The target is an ArsR/SmtB family transcription factor from Candidatus Magnetobacterium casensis.

Target sequence: MKSIGKKIELLRVVAHPVRVKILEELSRGVKCVSDLEKFLEISQPNISQHLTLLRNHDVINYYVDGRLKCYFLVDPIIPDLLELLNREYDEALPAPKCCPVKNNDCKLKNKKE

Starting antibody Fv, numbered sequentially along each chain: VH: QVQLVQSGAEVKKPGASVKVSCKASGYTFTDYFMHWVRQAPGQGLEWIGKISTLLGKTHFNQKFEDRATLTVDRSTSTVYMELSSLRSEDTAVYYCAKDHEDSMDYWGQGTTVTVSS VL: DIQMTQSPSSLSASVGDRVTITCRTSGNVKILVAWYQQKPGKAPKLLIYNTDNLADAVPSRFSGSGSGTDYTLTISSLQPEDFATYYCQHDFQHLWTFGGGTKVEIK

Folding the sequences together gives this model.
Amino acid sequence: MKSIGKKIELLRVVAHPVRVKILEELSRGVKCVSDLEKFLEISQPNISQHLTLLRNHDVINYYVDGRLKCYFLVDPIIPDLLELLNREYDEALPAPKCCPVKNNDCKLKNKKE
Amino acid sequence: QVQLVQSGAEVKKPGASVKVSCKASGYTFTDYFMHWVRQAPGQGLEWIGKISTLLGKTHFNQKFEDRATLTVDRSTSTVYMELSSLRSEDTAVYYCAKDHEDSMDYWGQGTTVTVSS
Amino acid sequence: DIQMTQSPSSLSASVGDRVTITCRTSGNVKILVAWYQQKPGKAPKLLIYNTDNLADAVPSRFSGSGSGTDYTLTISSLQPEDFATYYCQHDFQHLWTFGGGTKVEIK
């Protein structure tokens, strides 16, 4: 089980539009930098910087094939996280109707018998 | 223009600690890890460790893991390397270096640490 | 654990010579190698990264290559400012390792 510090580290290192797109492409298989440049369709002067950041935080890794770095996902939470990010929900969680600190009846109702 | 400016020379006694600073400018500080490397007189380069300037995650050469501490102050774009329990063989020039593609493209000017026996 | 052996430890050469410096790895895992130049009293300067990519503002007489376990830095025509010590470097599993260095001296 990850500590809270490690959970926050993971969220912060993933939290960037380019890095989410990189991780989505890597969930579909191993990719080199040139593959990612094609798929992301943007001038990527810093796509290698994002890959380096993700690897140095152990989210992804690479192996060398000739002179190419071929990247893949390492952290098993990433496919699940991407799936969760793509889920749609129809409604927000219901708002509380009372404060349990100021109203003991609120605590009893929340507990359900 | 990328610059890494390190704190000045230090003279320490064995058993003491030293803390070297490295202030970065001219690039997006949190996009790159910072490395620390040392060089004893007449010797080659020795990697000490690295730190994420974004999140503070560290990796160390096993030789230094129990004595070295790396920290970051993002508000001043500064990384610190602290080495404890100093010995005469820790006498060296200590460099910070900016990561680039798992290489080190910009280096600080170096900080001489002298440990008198 | 991947070890690097840099050779030669020193060499003497004349201006205009072609100089080749080699780093050899002990493992069978493919790596990427960087090369650095260091002059006395100065910080190292990056020359080559990812085995054969020339760093910014580095003269084209410097080149890198490698395959298998052998990685080379080549200076095609040595210039007076190239007399320095050269280091190779790689990283593997979050460990950065430098070669022992090659001192290039004037003949």

All structures and outcomes here came from computer prediction, not laboratory measurement.

Trial 1 paired heavy-chain p.Leu54Ile with light-chain p.Leu32Gly. Leu54 had rested against target Leu53, and Leu32 against target Val64, Arg67 and Lys69. Predicted binding was sharply reduced, and the variant could not be placed reliably. Glycine probably left a gap where leucine had been, though either mutation could have been responsible.

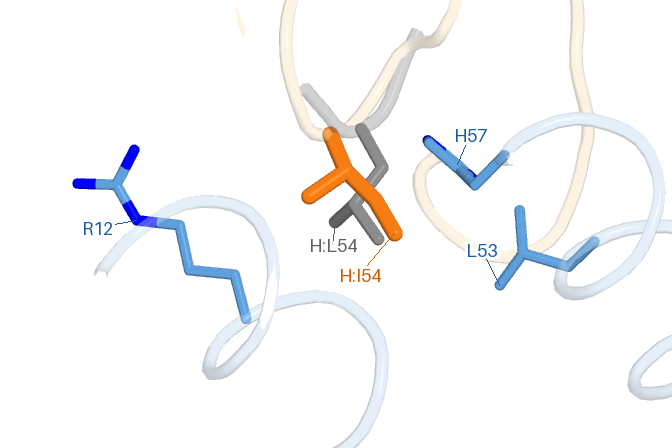
Heavy-chain p.Leu54Ile near target Arg12, Leu53 and His57, with the old side chain gray, the new one orange and target residues blue. Dashes in these pictures mark polar contacts in a single prediction; only those that persist from model to model count as bonds in the text.

Trial 2 combined heavy-chain p.Asp31Asn, at a residue that grazed target Gln49, with light-chain p.Leu32Arg, at the leucine lying against target Val64, Arg67 and Lys69. Predicted affinity was far lower, with no dependable binding geometry. An arginine may have been repelled by the target's Arg67 and Lys69, but its effect was not isolated.

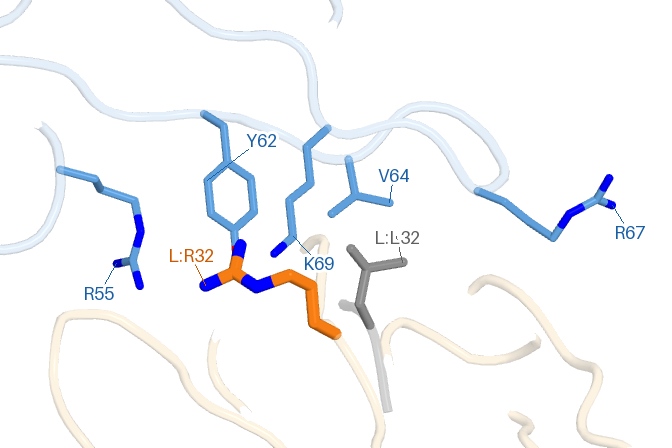
Light-chain p.Leu32Arg, overlaid on the earlier pose, near target Val64, Arg67 and Lys69.

In trial 3, heavy-chain p.Asp102Gly removed a CDR-H3 carboxylate that formed salt bridges with target Arg55 and Lys69. The variant was expected to be a much weaker binder, and its placement was uncertain. This positive patch probably needed an acidic partner, and glycine may also have loosened the loop.

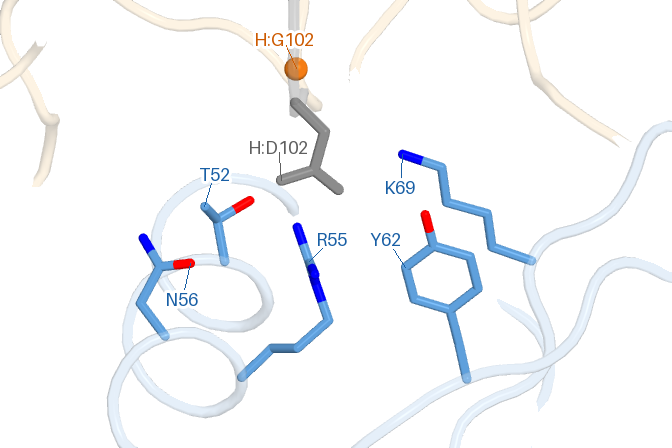
Heavy-chain p.Asp102Gly near target Arg55, Tyr62 and Lys69.

Trial 4 tested heavy-chain p.Leu55Tyr in CDR-H2, where leucine lay against the target's helical residues Glu9, Arg12 and His57. Predicted binding was greatly reduced, and no trustworthy complex emerged. The long, rigid ring was plausibly too large for the space.

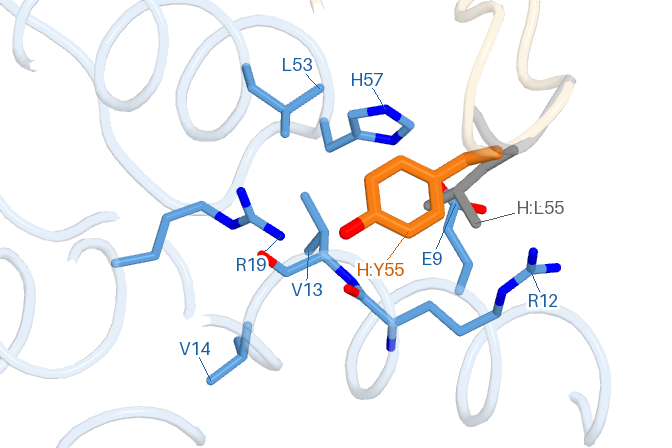
Heavy-chain p.Leu55Tyr, overlaid on the earlier pose, near target Glu9, Arg12, Val13 and His57.

Trial 5 made heavy-chain p.Ser52Leu and p.Leu54Ile together. Ser52 had hydrogen-bonded to target His57, while Leu54 touched target Leu53. The pair gave a much lower predicted affinity and no reliable pose. Leucine could not supply serine's hydrogen bond, but the isoleucine, again accompanied by another mutation, remained a suspect too.

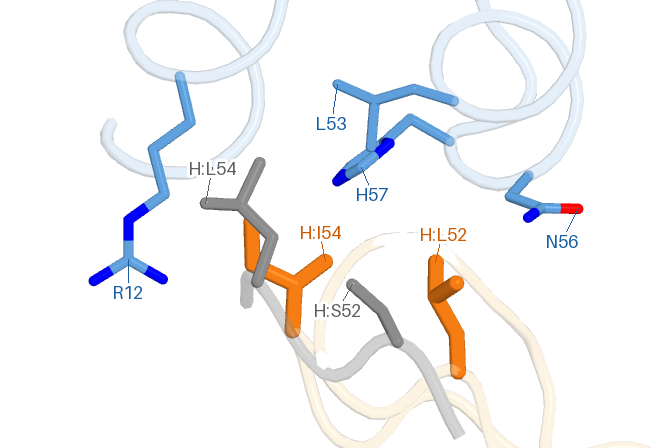
Heavy-chain p.Ser52Leu and p.Leu54Ile near target Leu53, Asn56 and His57.

Trial 6 changed that same partner of target His57 by itself, with heavy-chain p.Ser52Gly. Predicted binding was severely reduced, leaving the antibody's position unresolved. Since glycine could not have added crowding, serine probably contributed through its hydroxyl or by steadying CDR-H2.

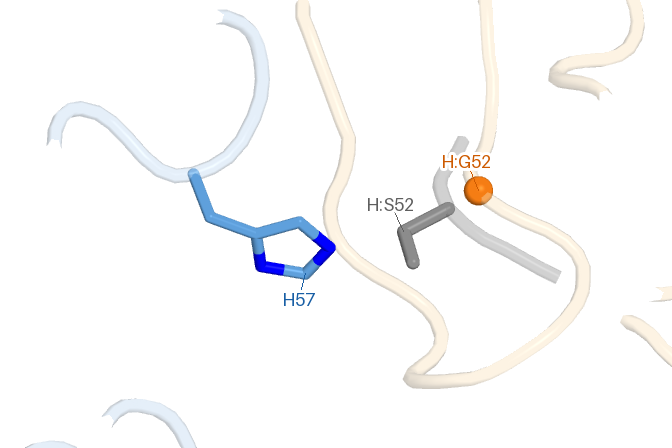
Heavy-chain p.Ser52Gly beside target His57.

Trial 7 brought together heavy-chain p.Tyr32His and light-chain p.Ile31Phe. Tyr32 had both contacted and hydrogen-bonded to target Gln49, whereas Ile31 only brushed target Val64. A far weaker binder was expected, with no convincing docked arrangement. Histidine may have fallen short of Gln49, or phenylalanine may have been too bulky.

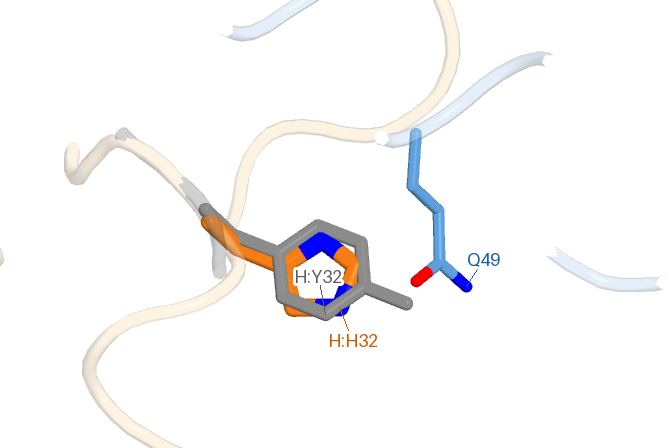
Heavy-chain p.Tyr32His, overlaid on the earlier pose, beside target Gln49.

Trial 8 joined heavy-chain p.Phe33Tyr, at a ring pressed against target Asn56 and His57, with light-chain p.Ile31Leu, at the edge of target Val64. Predicted affinity was much lower, and the contacts could not be read with confidence. The added hydroxyl may have crowded the target helix, although the light-chain mutation could have contributed.

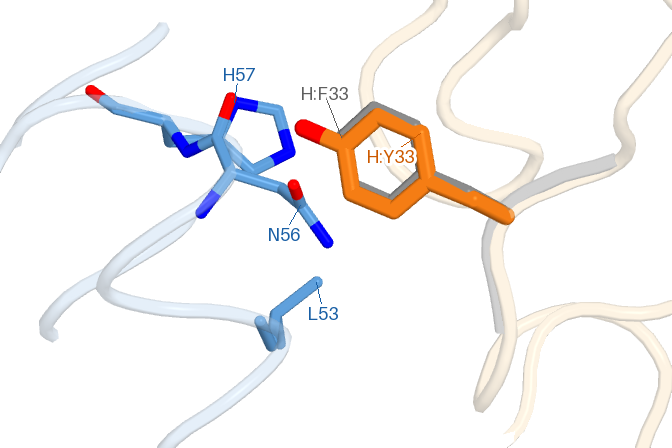
Heavy-chain p.Phe33Tyr, overlaid on the earlier pose, near target Leu53, Asn56 and His57.

Trial 9 introduced heavy-chain p.Phe33Leu alone, replacing the ring that met target Asn56 and His57. Predicted binding was improved, and this variant replaced the starting antibody as the working design. Leucine sat against target Thr52 and Asn56. Heavy-chain His59 gained a hydrogen bond to target Asn56, light-chain His94 reached target Arg55, and heavy-chain Lys50 was no longer close to that arginine's like charge. The smaller side chain apparently let its neighbors settle better, despite the loss of links from heavy-chain Lys57 to target Asp58 and from light-chain Asn50 to target Lys69.

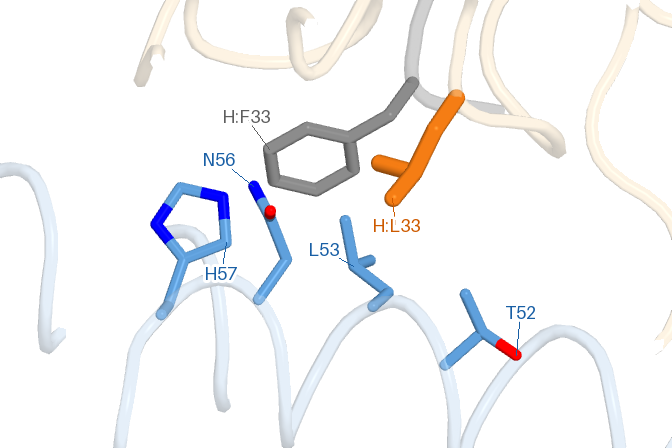
Heavy-chain p.Phe33Leu near target Thr52, Asn56 and His57.

In trial 10, light-chain p.Ile31Trp enlarged the residue that skimmed target Val64. Predicted affinity was lower than the working design's. Tryptophan reached the target loop at Gly66 and Arg67, but light-chain Leu32 shifted from target Arg67 and Lys69 toward Tyr62, and light-chain Asp91 lost its salt bridge to target Arg55. The large ring seemed to gain its contacts by displacing more useful ones.

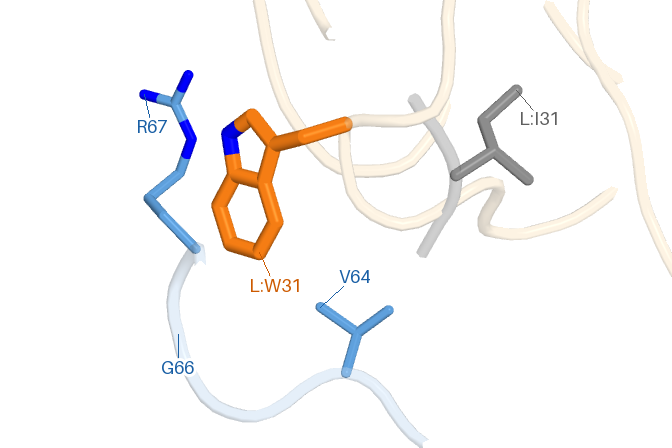
Light-chain p.Ile31Trp, with the earlier binder overlaid on the new pose, near target Val64, Gly66 and Arg67.

Trial 11 tried heavy-chain p.Lys57Leu. The lysine had formed a salt bridge with target Glu9 and leaned on His57, while sitting near the like charge of target Lys6. The result was expected to be a much weaker binder and had no well-defined pose. A long, charged side chain probably suited these polar surroundings better than a branched hydrophobic one.

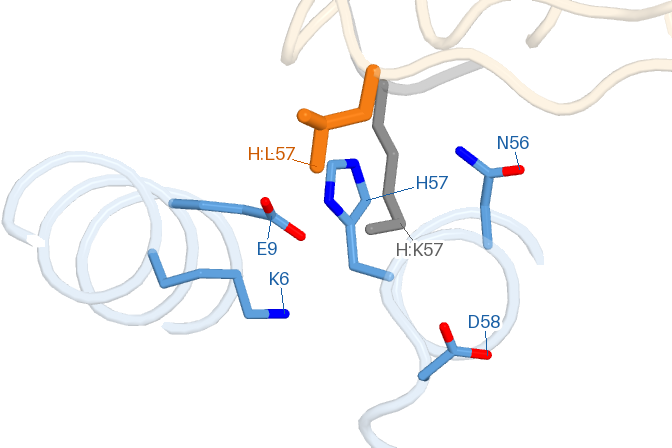
Heavy-chain p.Lys57Leu, overlaid on the earlier pose, near target Lys6, Glu9, His57 and Asp58.

Trial 12 made light-chain p.Asp52Phe, at a residue that lay against target Arg67 and formed a salt bridge with it. Predicted binding was essentially unchanged, so the working design kept aspartate. Phenylalanine still touched the arginine, and light-chain Asn50 regained its hydrogen bond to target Lys69. These contacts may have offset the missing salt bridge.

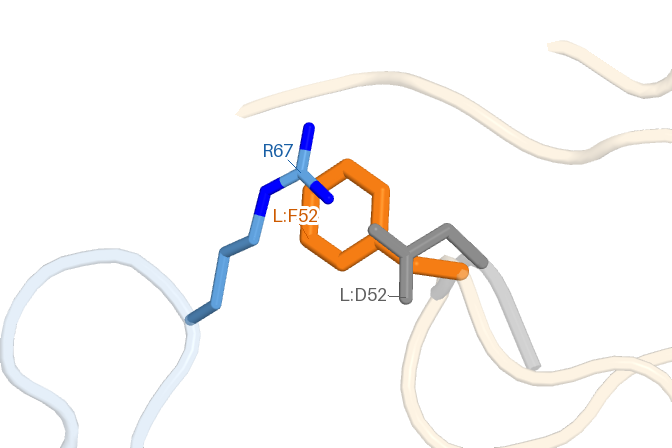
Light-chain p.Asp52Phe beside target Arg67.

Trial 13 coupled heavy-chain p.Asp99Tyr with light-chain p.Leu32Asn. Asp99 had made only marginal contact with target Thr52, while Leu32 covered target Val64, Arg67 and Lys69. Predicted affinity was far lower, and the complex could not be modelled reliably. Asparagine offered less nonpolar surface, and tyrosine may have crowded CDR-H3. Every replacement of Leu32 had fared poorly, but always alongside another mutation.

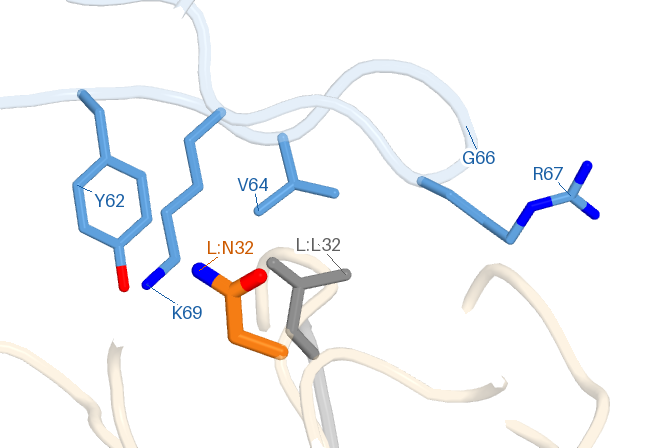
Light-chain p.Leu32Asn, overlaid on the earlier pose, near target Val64, Arg67 and Lys69.

Trial 14 altered adjacent light-chain residues with p.Lys30Ile and p.Ile31Val. Lys30 had rested on target Val64, which Ile31 just reached. This variant was expected to be a stronger binder, and both mutations entered the working design. Each new side chain only grazed Val64, so direct contacts did not explain the gain. Elsewhere, heavy-chain Lys57 gained a backbone hydrogen bond with target Asn56, while heavy-chain Lys50 lost its bond to that residue. Removing a positive charge near the target's basic patch may have helped, but neither mutation was tested alone.

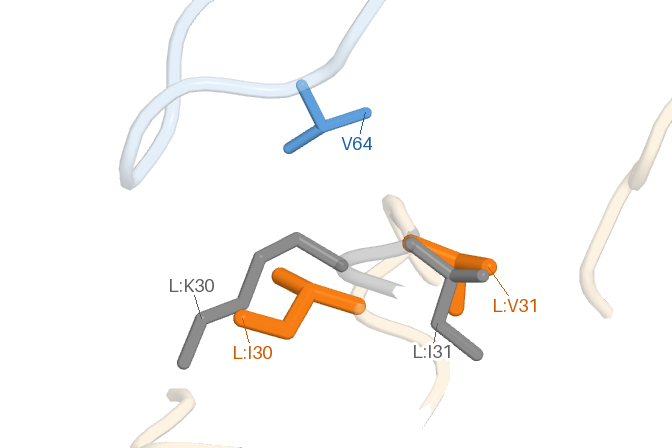
Light-chain p.Lys30Ile and p.Ile31Val beside target Val64.

Trial 15 examined heavy-chain p.Leu55Val, at a leucine that by then touched target Glu9, Arg12, Val13 and His57. Predicted affinity was higher, and valine was carried forward. It kept the contacts with Glu9, Arg12 and Val13 but no longer reached His57. Together with the tyrosine result, this suggested a shallow site suited to a compact hydrophobic residue. Heavy-chain Ser52 also lost its hydrogen bond to target His57, so that bond alone was unlikely to explain the serine's earlier importance.

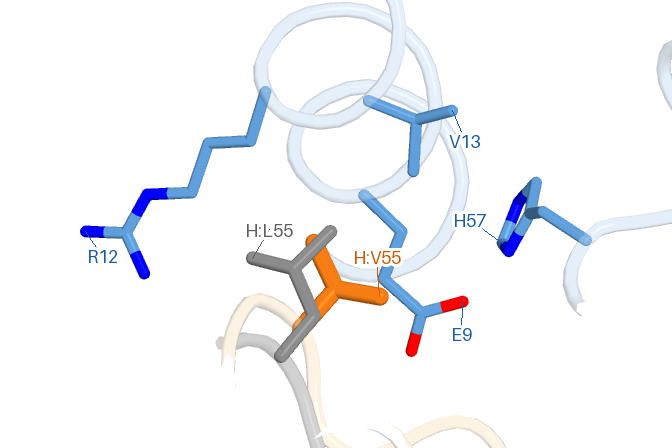
Heavy-chain p.Leu55Val near target Glu9, Arg12, Val13 and His57.

Trial 16 combined light-chain p.Asp52Tyr and p.His94Trp. Asp52 had formed a salt bridge with target Arg67. His94 had lain against target Arg55 and Asn56, hydrogen-bonding to the Arg55 backbone and to Asp58. Predicted binding was greatly reduced, and the working design was retained. Both new rings touched their target neighbors, but the salt bridge and histidine's hydrogen bonds were gone. Since phenylalanine had been tolerated at position 52, tryptophan was the likelier cause, though it was not tested separately.

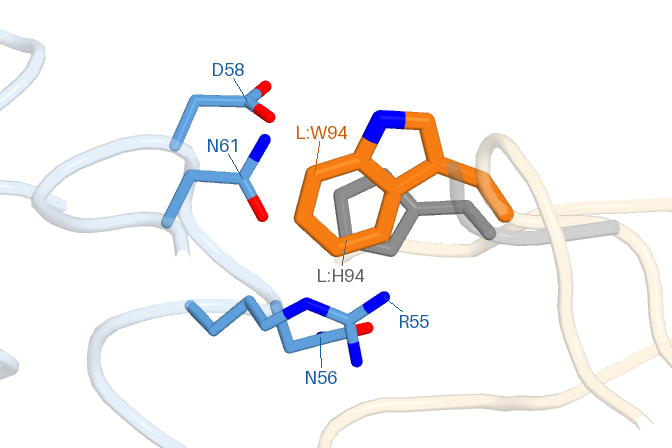
Light-chain p.His94Trp near target Arg55, Asn56 and Asp58.

The best design overall came from trial 15 and carried heavy-chain p.Phe33Leu and p.Leu55Val with light-chain p.Lys30Ile and p.Ile31Val. Its interface was modelled with confidence, and it was expected to be a far stronger binder than the starting antibody.

Its sequence: VH: QVQLVQSGAEVKKPGASVKVSCKASGYTFTDYLMHWVRQAPGQGLEWIGKISTLVGKTHFNQKFEDRATLTVDRSTSTVYMELSSLRSEDTAVYYCAKDHEDSMDYWGQGTTVTVSS VL: DIQMTQSPSSLSASVGDRVTITCRTSGNVIVLVAWYQQKPGKAPKLLIYNTDNLADAVPSRFSGSGSGTDYTLTISSLQPEDFATYYCQHDFQHLWTFGGGTKVEIK

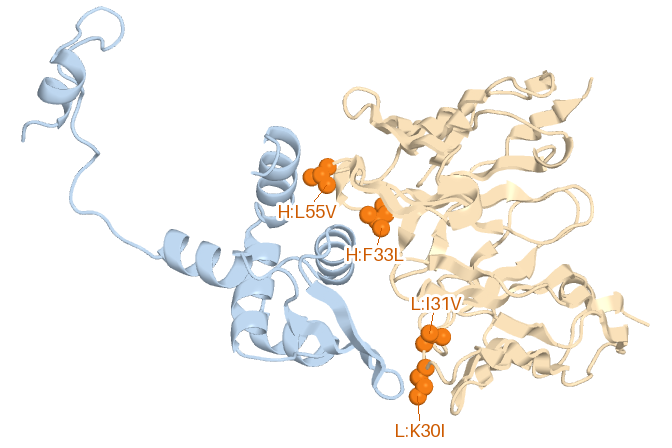
The whole final complex, with the target pale blue, the binder pale orange and side chains that differ from the start as orange spheres.

Against this target, the predictions favored compact hydrophobic side chains facing the helices: heavy-chain Leu33 against target Thr52 and Asn56, and heavy-chain Val55 against target Glu9, Arg12 and Val13. They also favored an acidic partner for target Arg55 and Lys69, supplied by heavy-chain Asp102, with light-chain Asp91 also engaging Arg55. Heavy-chain Ser52 and Lys57 were best left as a small polar residue and a long basic one near target His57. Target Arg67 accepted either aspartate or phenylalanine at light-chain position 52.

Evidence from paired mutations, which was less direct, supported keeping light-chain Leu32 over target Val64, Arg67 and Lys69, light-chain His94 for hydrogen bonds to target Arg55 and Asp58, and heavy-chain Tyr32 against target Gln49. It also supported isoleucine and valine at light-chain positions 30 and 31. The changes to avoid, according to the predictions, were large rings at heavy-chain position 55 or light-chain position 31, and stripping the charged or polar groups from heavy-chain Asp102, Lys57 or Ser52.